Side-chain requirements of a nanobody against a PrcB family protein

The site on this protease complex subunit PrcB family protein from Thermoactinomycetaceae posed a problem of mixed chemistry. Its strands display nonpolar side chains among glutamates, glutamines and a lysine, so a binder had to cover hydrophobic surface without burying polar groups unpartnered.

The target sequence was: MSSQRQRSFEPKFRIISLKEQKKLPLSVTEWVHERKTVRGVSEYRRNKYSYLMISLGSRPNPGYRLELVKVETGRKETAVFVEEKFPLPGRMYPQVVVYPYLLAEVRGPVQVCLIRPDQSVVPFS

The starting nanobody was: QVQLQESGGGLVQAGGSLRLSCAASGGTSSIAIMGWFRQAPGKEREFVAASLAFLDSTYYADSVRGRFTISRDNAKNTVYLEMNSLKPEDTAVYYCAAFPRNRRDSSDNGPSEFWGQGTQVTVSS

Predicted complex (target, then binder):
Amino acid sequence: MSSQRQRSFEPKFRIISLKEQKKLPLSVTEWVHERKTVRGVSEYRRNKYSYLMISLGSRPNPGYRLELVKVETGRKETAVFVEEKFPLPGRMYPQVVVYPYLLAEVRGPVQVCLIRPDQSVVPFS
Amino acid sequence: QVQLQESGGGLVQAGGSLRLSCAASGGTSSIAIMGWFRQAPGKEREFVAASLAFLDSTYYADSVRGRFTISRDNAKNTVYLEMNSLKPEDTAVYYCAAFPRNRRDSSDNGPSEFWGQGTQVTVSS
């Protein structure tokens, strides 16, 4: 008797926390360290899923941050919305270069969108 | 090369309605987001509305939310802006914009955005 395939909950897009990232294979962590220095969207393909990195590239201080705003899943594609947060006016920051990024496990096509300060929505690049 | 053609602008009394159209041609399968921006004399261009080509998601500036509706006809590669309850402060040149999908793992630096020539909307009190 052939078993019915049970439906599994495998999200189309899942953020990988920094804690979980410490447990990833060395090849993936090396890829993250190399690619986080370049602004853009990068993909490390696996058999059933990919790692997706959204990176601001090099920024001059920790006041620059990349934040996930929302994820919208459609039938054919997933849209992921991010925001760059900027240093607060008048606040002092250490003069330390940072590489803000988000790392996610993704299944299927993903479009990464940037919400700009003027509320416009454009593809992240 | 994507080309955008706006139409539907004109003169209307406060409280009235107008419908703008933007037809896209050339390379349109690569477009992820289409939208509308406007520029009043002496002011910076501002975001109005955006539509994702692959989802039913729409986005609006706060100043137009509830009054303007963006929609699209994928068969015609056309987006529309239905403007209702128009106010004198809506007076501007309205520009259609199109933004290509993310460029992953690519050094292609082709245009990151395409703009129409603009159509004038004038709302009299």

All structures and outcomes here were computed, and no affinity was measured. Both chains are numbered sequentially, without antibody-specific numbering. Swapped residues belong to the nanobody, and the residues they touched belong to the target. Each variant was compared with the parent sequence, the best design up to that point.

(1) The swaps p.Leu55Met and p.Tyr59Phe lay in CDR2. Leu55 had packed against Glu72 and Ala79, while Tyr59 covered Lys70, Phe81 and Val121 and hydrogen-bonded to Glu72. Computed against the parent sequence, the pair was positive for binding and was carried forward. Met55 additionally reached Thr73 and Gly74, and Phe59 kept the packing without the hydrogen bond. Nonpolar coverage may have mattered more than that bond.

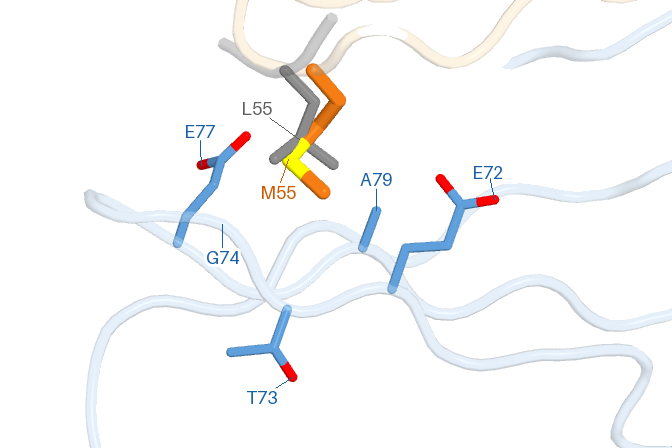
The p.Leu55Met swap near target Glu72, Gly74 and Ala79, with the old side chain gray, the new one orange and target residues blue. Throughout, dashed lines are the polar contacts of just the one model drawn; the text counts only contacts that most of the models share.

(2) This variant combined p.Ile33Met in CDR1 with p.Phe99Lys in CDR3. Both old residues had rested on Val122 and Pro123, with Ile33 also touching Val121. The pair was predicted to be strongly detrimental to binding. Those contacts persisted and Met33 added Cys113, but the nanobody's framework lost Phe37's packing on Ser120 and Asp62's backbone hydrogen bond to Gln119. A charged lysine probably suited this nonpolar patch poorly.

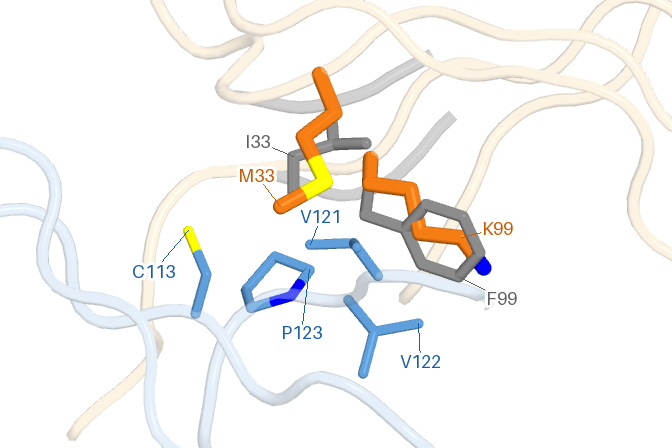
The p.Ile33Met and p.Phe99Lys swaps beside target Cys113, Val121, Val122 and Pro123.

(3) Here p.Phe59Trp accompanied the CDR3 swaps p.Arg104Lys, p.Asp105Asn and p.Ser107Pro. In the parent sequence, Phe59 covered Lys70, Phe81 and Val121, Arg104 touched Val41, and the other two lacked steady contacts. In a word, the prediction was better, and all four were kept. Trp59 extended to Ile115, Lys104 formed a salt bridge with Glu43, and Asn105 hydrogen-bonded to the backbone of Val41 and Glu43; Pro107 made no steady contact. The broader ring and the charge pairing were both plausible contributors.

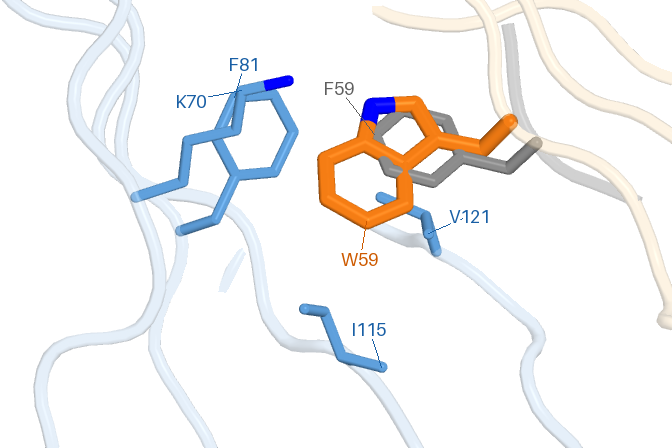
The p.Phe59Trp swap among target Lys70, Phe81, Ile115 and Val121.

(4) The next variant carried p.Ala50Ile, p.Phe54His, p.Trp59Leu and p.Lys104Met. Ala50 and Phe54 had only grazed Val121 and Glu77, respectively; Trp59 spanned the Phe81 patch and Lys104 paired with Glu43. Checked in silico, it looked like a major downgrade. Ile50 packed against Val121, but Leu59 gave up Lys70 and Ile115, neutral Met104 lay against target Val41 and Leu52, and nanobody Asp62 released Gln119. Reduced coverage and the missing salt bridge were likely costs.

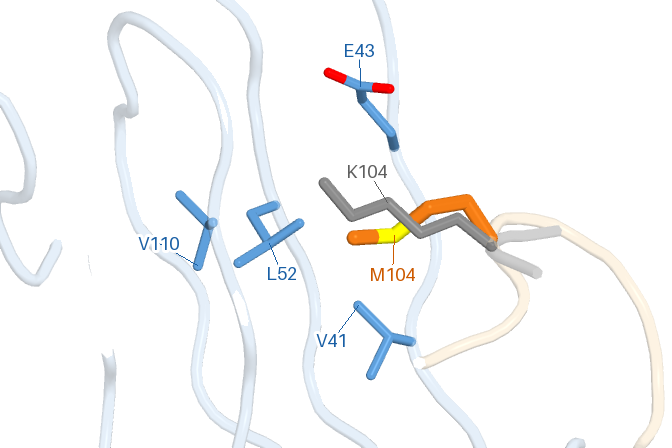
The p.Lys104Met swap near target Val41, Glu43, Leu52 and Val110.

(5) The swaps were p.Phe54Arg, p.Ser57Tyr, p.Lys104Arg and p.Asn105Trp. Phe54 had brushed Glu77, Ser57 had hydrogen-bonded to Glu72, and Lys104 and Asn105 had engaged the Val41–Glu43 segment. The computed outcome was strongly negative for binding. Tyr57 hydrogen-bonded to Lys70 instead, Trp105 retained only packing on Ser42, and the salt bridges from nanobody position 104 to Glu43 and from Arg101 to Glu77 disappeared. The bulkier side chains may have disturbed these polar pairings.

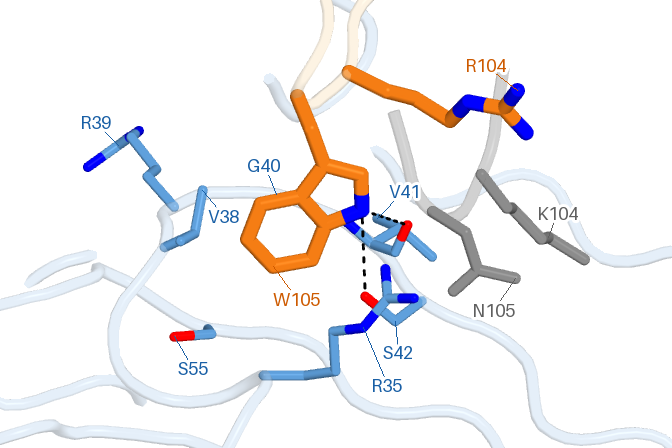
The p.Asn105Trp and p.Lys104Arg swaps near target Arg35, Val41 and Ser42, with the old binder laid onto the new pose.

(6) This variant paired p.Leu52Arg with p.Phe99Gly. Nanobody Leu52 had packed against Phe81, and Phe99 against Val122 and Pro123. Relative to the parent sequence, the pair was expected to be highly detrimental to binding. No reliable binding geometry emerged, so new contacts could not be assigned. Placing a charge at one hydrophobic contact while deleting the side chain at another offered a plausible explanation.

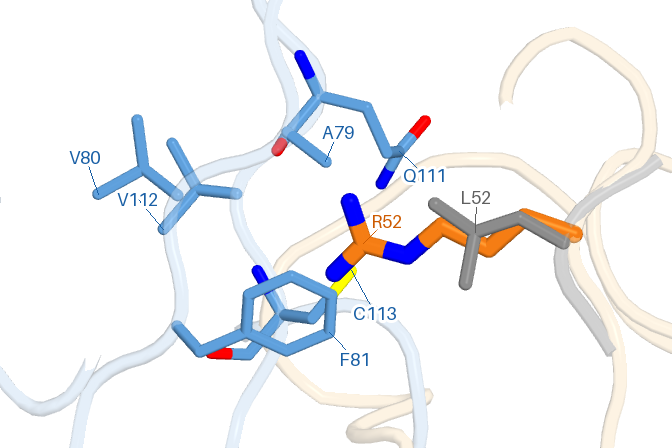
The p.Leu52Arg swap near target Ala79, Phe81 and Cys113, with the variant laid onto the earlier design's pose.

(7) The swaps p.Phe54Tyr and p.Phe99Leu replaced one ring that skimmed Glu77 and another that covered Val122 and Pro123. The prediction, in brief, was much worse. Tyr54 met Lys76 and Leu99 kept the same partners, while nanobody Lys104 lost its salt bridge to Glu43. Hydrophobicity alone may not have sufficed at position 99, although the accompanying swap left this uncertain.

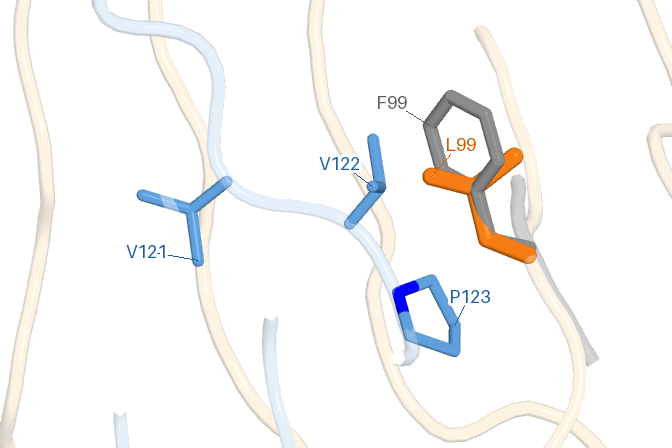
The p.Phe99Leu swap beside target Val121, Val122 and Pro123.

(8) Here p.Leu52Asn joined p.Phe99Trp and p.Pro100Val. The old residues had respectively packed on Phe81, covered Val122 and Pro123, and lightly touched Pro123. In silico, the combination looked like a severe downgrade, and it could not be placed confidently on the target. Asparagine is a poor substitute for a nonpolar contact, and tryptophan may have been too large at position 99.

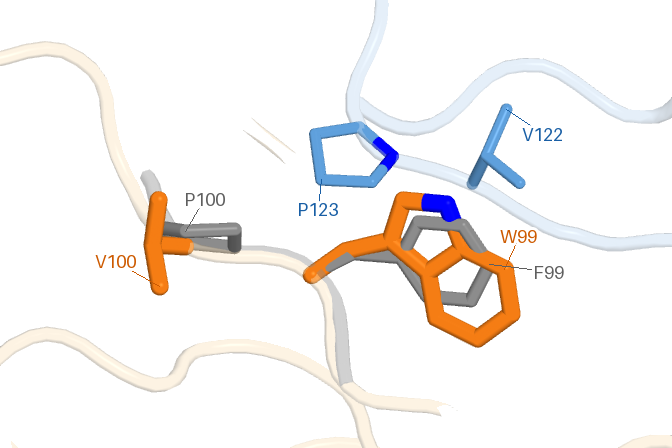
The p.Phe99Trp and p.Pro100Val swaps near target Val122 and Pro123, with the variant laid onto the earlier design's pose.

(9) This variant comprised p.Leu52Ile, p.Ser57Asn, p.Trp59Tyr and p.Lys104Arg. The old residues had engaged Phe81, Glu72, the patch from Lys70 to Val121, and Glu43, respectively. Computed against the parent sequence, the set was markedly negative for binding. Ile52, Asn57 and Arg104 preserved their predecessors' main interactions, whereas Tyr59 exchanged Lys70 and Ile115 for a hydrogen bond to Glu72. Narrower coverage may have contributed, but the contacts did not explain so large a decline.

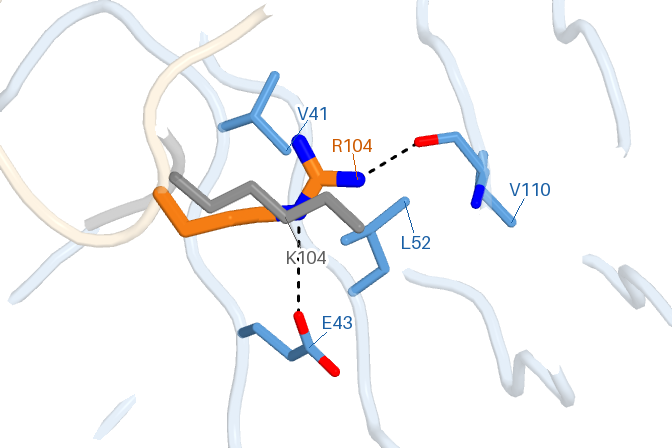
The p.Lys104Arg swap near target Val41, Glu43, Leu52 and Val110.

(10) The swaps were p.Trp59Tyr, p.Lys104Tyr and p.Asn105Asp. Trp59 had reached Ile115 across the Phe81 patch, Lys104 had paired with Glu43, and Asn105 had bonded to the adjacent target backbone. Together they were predicted to be very detrimental to binding. Tyr59 again missed Ile115, Tyr104 hydrogen-bonded to Gln111 and the Val112 backbone, and Asp105 had no steady partner. Removing a positive charge and adding a negative one near Glu43 was probably unfavorable.

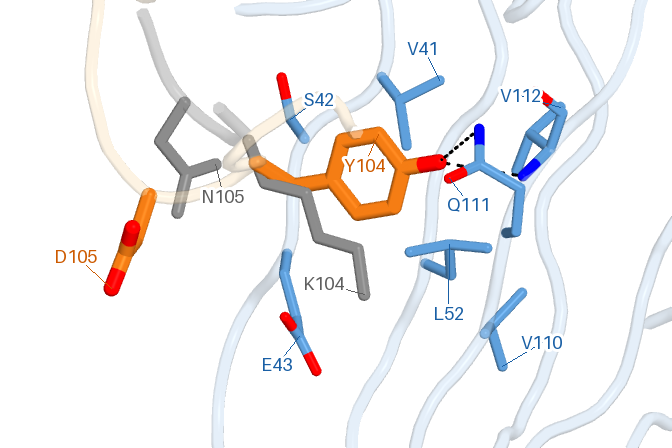
The p.Lys104Tyr and p.Asn105Asp swaps near target Val41, Glu43, Gln111 and Val112.

(11) This variant introduced p.Ala50Tyr, p.Phe54Leu, p.Phe99Tyr and p.Asn102His. Phe99 had packed on Val122 and Pro123, while the others lightly touched Val121, Glu77 and Pro123–Ser125, respectively. Summed up, the modelled result was far worse. Tyr50 packed against Val121, Leu54 against Glu77 and His102 against Val41, and Tyr99 kept the old partners. These contacts offered no clear explanation.

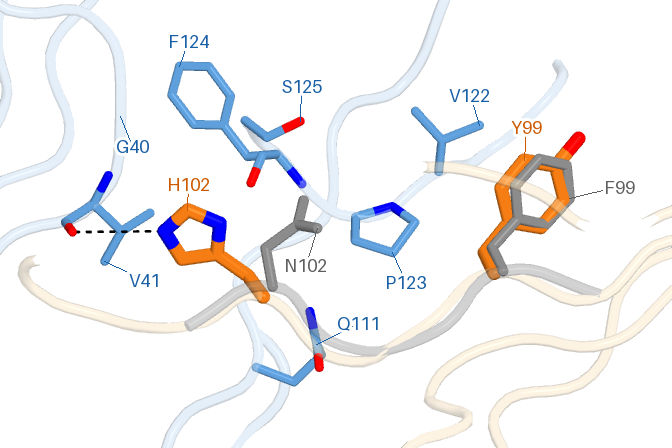
The p.Asn102His and p.Phe99Tyr swaps near target Val41, Val122, Pro123 and Phe124.

(12) The swaps were p.Ala53Thr, p.Pro100Leu and p.Asn105Gln. Ala53 had lacked a steady partner, Pro100 had grazed Pro123, and Asn105 had hydrogen-bonded to the backbone of Val41 and Glu43. Checked in silico, the variant looked like an upgrade and became the parent sequence. Thr53 and Gln105 made no steady contact, Leu100 only brushed Pro123, and nanobody Met55 gained Thr78. The Asn105 bonds thus appeared dispensable; the gain had no obvious source, though loop conformation may have contributed.

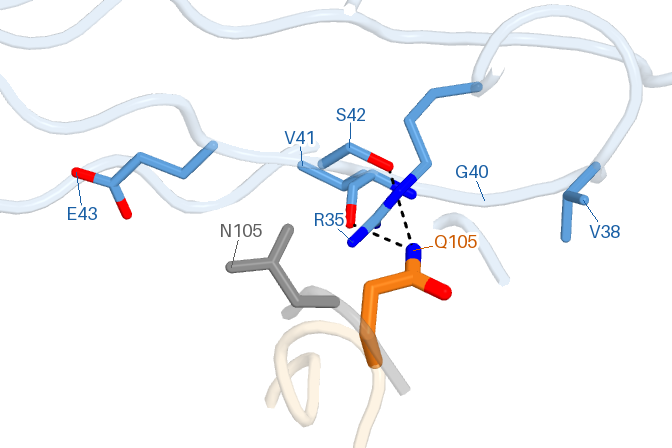
The p.Asn105Gln swap near target Arg35, Val41, Ser42 and Glu43.

(13) Here p.Ala32Asn was combined with p.Phe54Leu, p.Phe99Leu and p.Gln105Glu. Ala32 had skimmed Gln111 and Pro123; Phe54 now packed against Glu77, Ala79 and Gln111; Phe99 covered Val122 and Pro123; and Gln105 had no steady partner. The computed outcome was sharply negative for binding, with no dependable pose. Losing both aromatic rings may have weakened packing, and Glu105 could have been repelled by target Glu43.

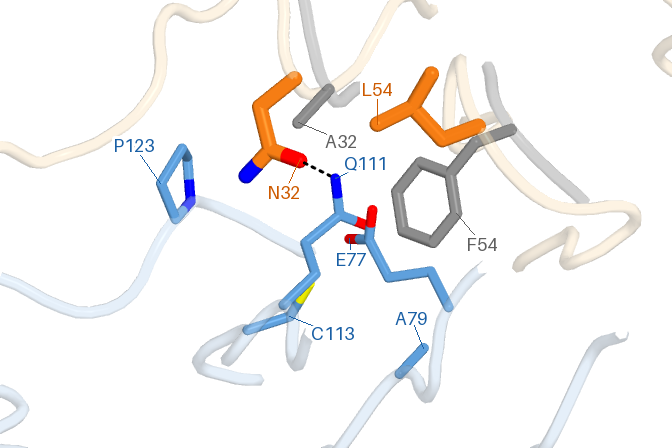
The p.Phe54Leu and p.Ala32Asn swaps near target Glu77, Ala79, Gln111 and Pro123.

(14) The swaps p.Trp59Met and p.Arg101Tyr replaced the ring covering Lys70, Phe81, Ile115 and Val121 and the salt-bridge partner of Glu77. The pair was expected to be strongly detrimental to binding. Met59 retained only Val121, and Tyr101 packed on Gln111. A flexible chain probably could not match the indole's flat surface, nor a neutral ring the arginine's charge.

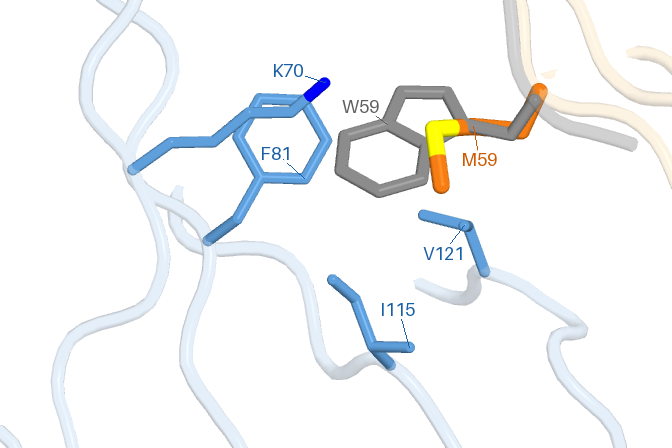
The p.Trp59Met swap among target Lys70, Phe81, Ile115 and Val121.

(15) This variant carried p.Leu52Tyr, p.Ser57Thr and p.Arg101Ala. The old residues had supplied packing on Phe81, a hydrogen bond to Glu72 and a salt bridge to Glu77, respectively. The prediction, put briefly, was much worse, and the binding geometry remained unresolved. Crowding beside Phe81 and loss of the charge pair were both possible causes.

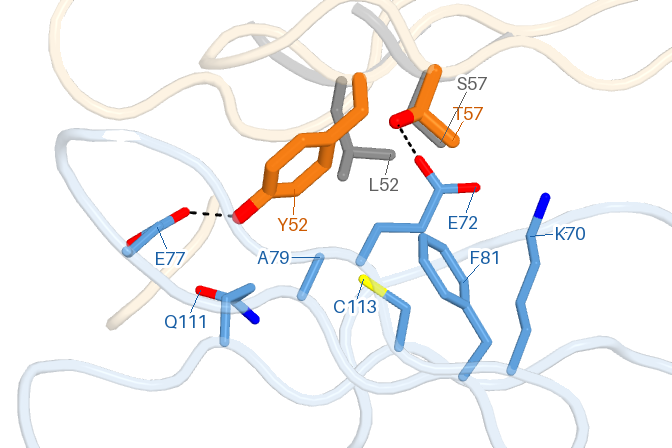
The p.Leu52Tyr and p.Ser57Thr swaps near target Lys70, Glu72 and Phe81, with the variant laid onto the earlier design's pose.

The best design overall was variant 12, which had a confidently modelled interface and was predicted to bind far better than the start. It had accumulated p.Ala53Thr, p.Leu55Met, p.Tyr59Trp, p.Pro100Leu, p.Arg104Lys, p.Asp105Gln and p.Ser107Pro.

Its sequence was: QVQLQESGGGLVQAGGSLRLSCAASGGTSSIAIMGWFRQAPGKEREFVAASLTFMDSTWYADSVRGRFTISRDNAKNTVYLEMNSLKPEDTAVYYCAAFLRNRKQSPDNGPSEFWGQGTQVTVSS

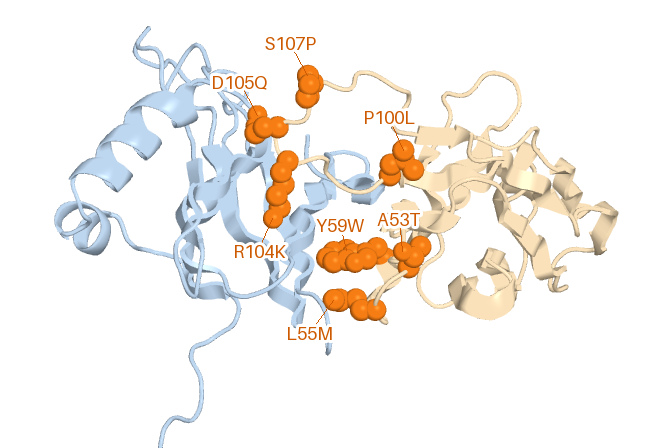
The whole final complex, with the target pale blue, the binder pale orange and side chains that differ from the start as orange spheres.

Because swaps always came in groups, preferences at single positions remained inferences. The predictions favored a broad aromatic at nanobody position 59, best of all tryptophan, over target Lys70, Phe81, Ile115 and Val121. They also favored Leu52 against Phe81, Phe54 and Met55 around Ala79, and Ile33 and Phe99 over Val122 and Pro123. Around this packing, the favored polar partners were Ser57 for target Glu72, Arg101 for Glu77, Lys104 for Glu43, Asp62 for Gln119, and Asn102 for Gln111 and nearby backbone. A neutral amide suited nanobody position 105. The predictions argued against an acid at that position, smaller or nonaromatic replacements for Trp59, and removal of the positive charges at 101 and 104. Every variant that altered nanobody Leu52, Phe54, Ser57 or Phe99 was predicted to bind far worse, even when the swap was conservative.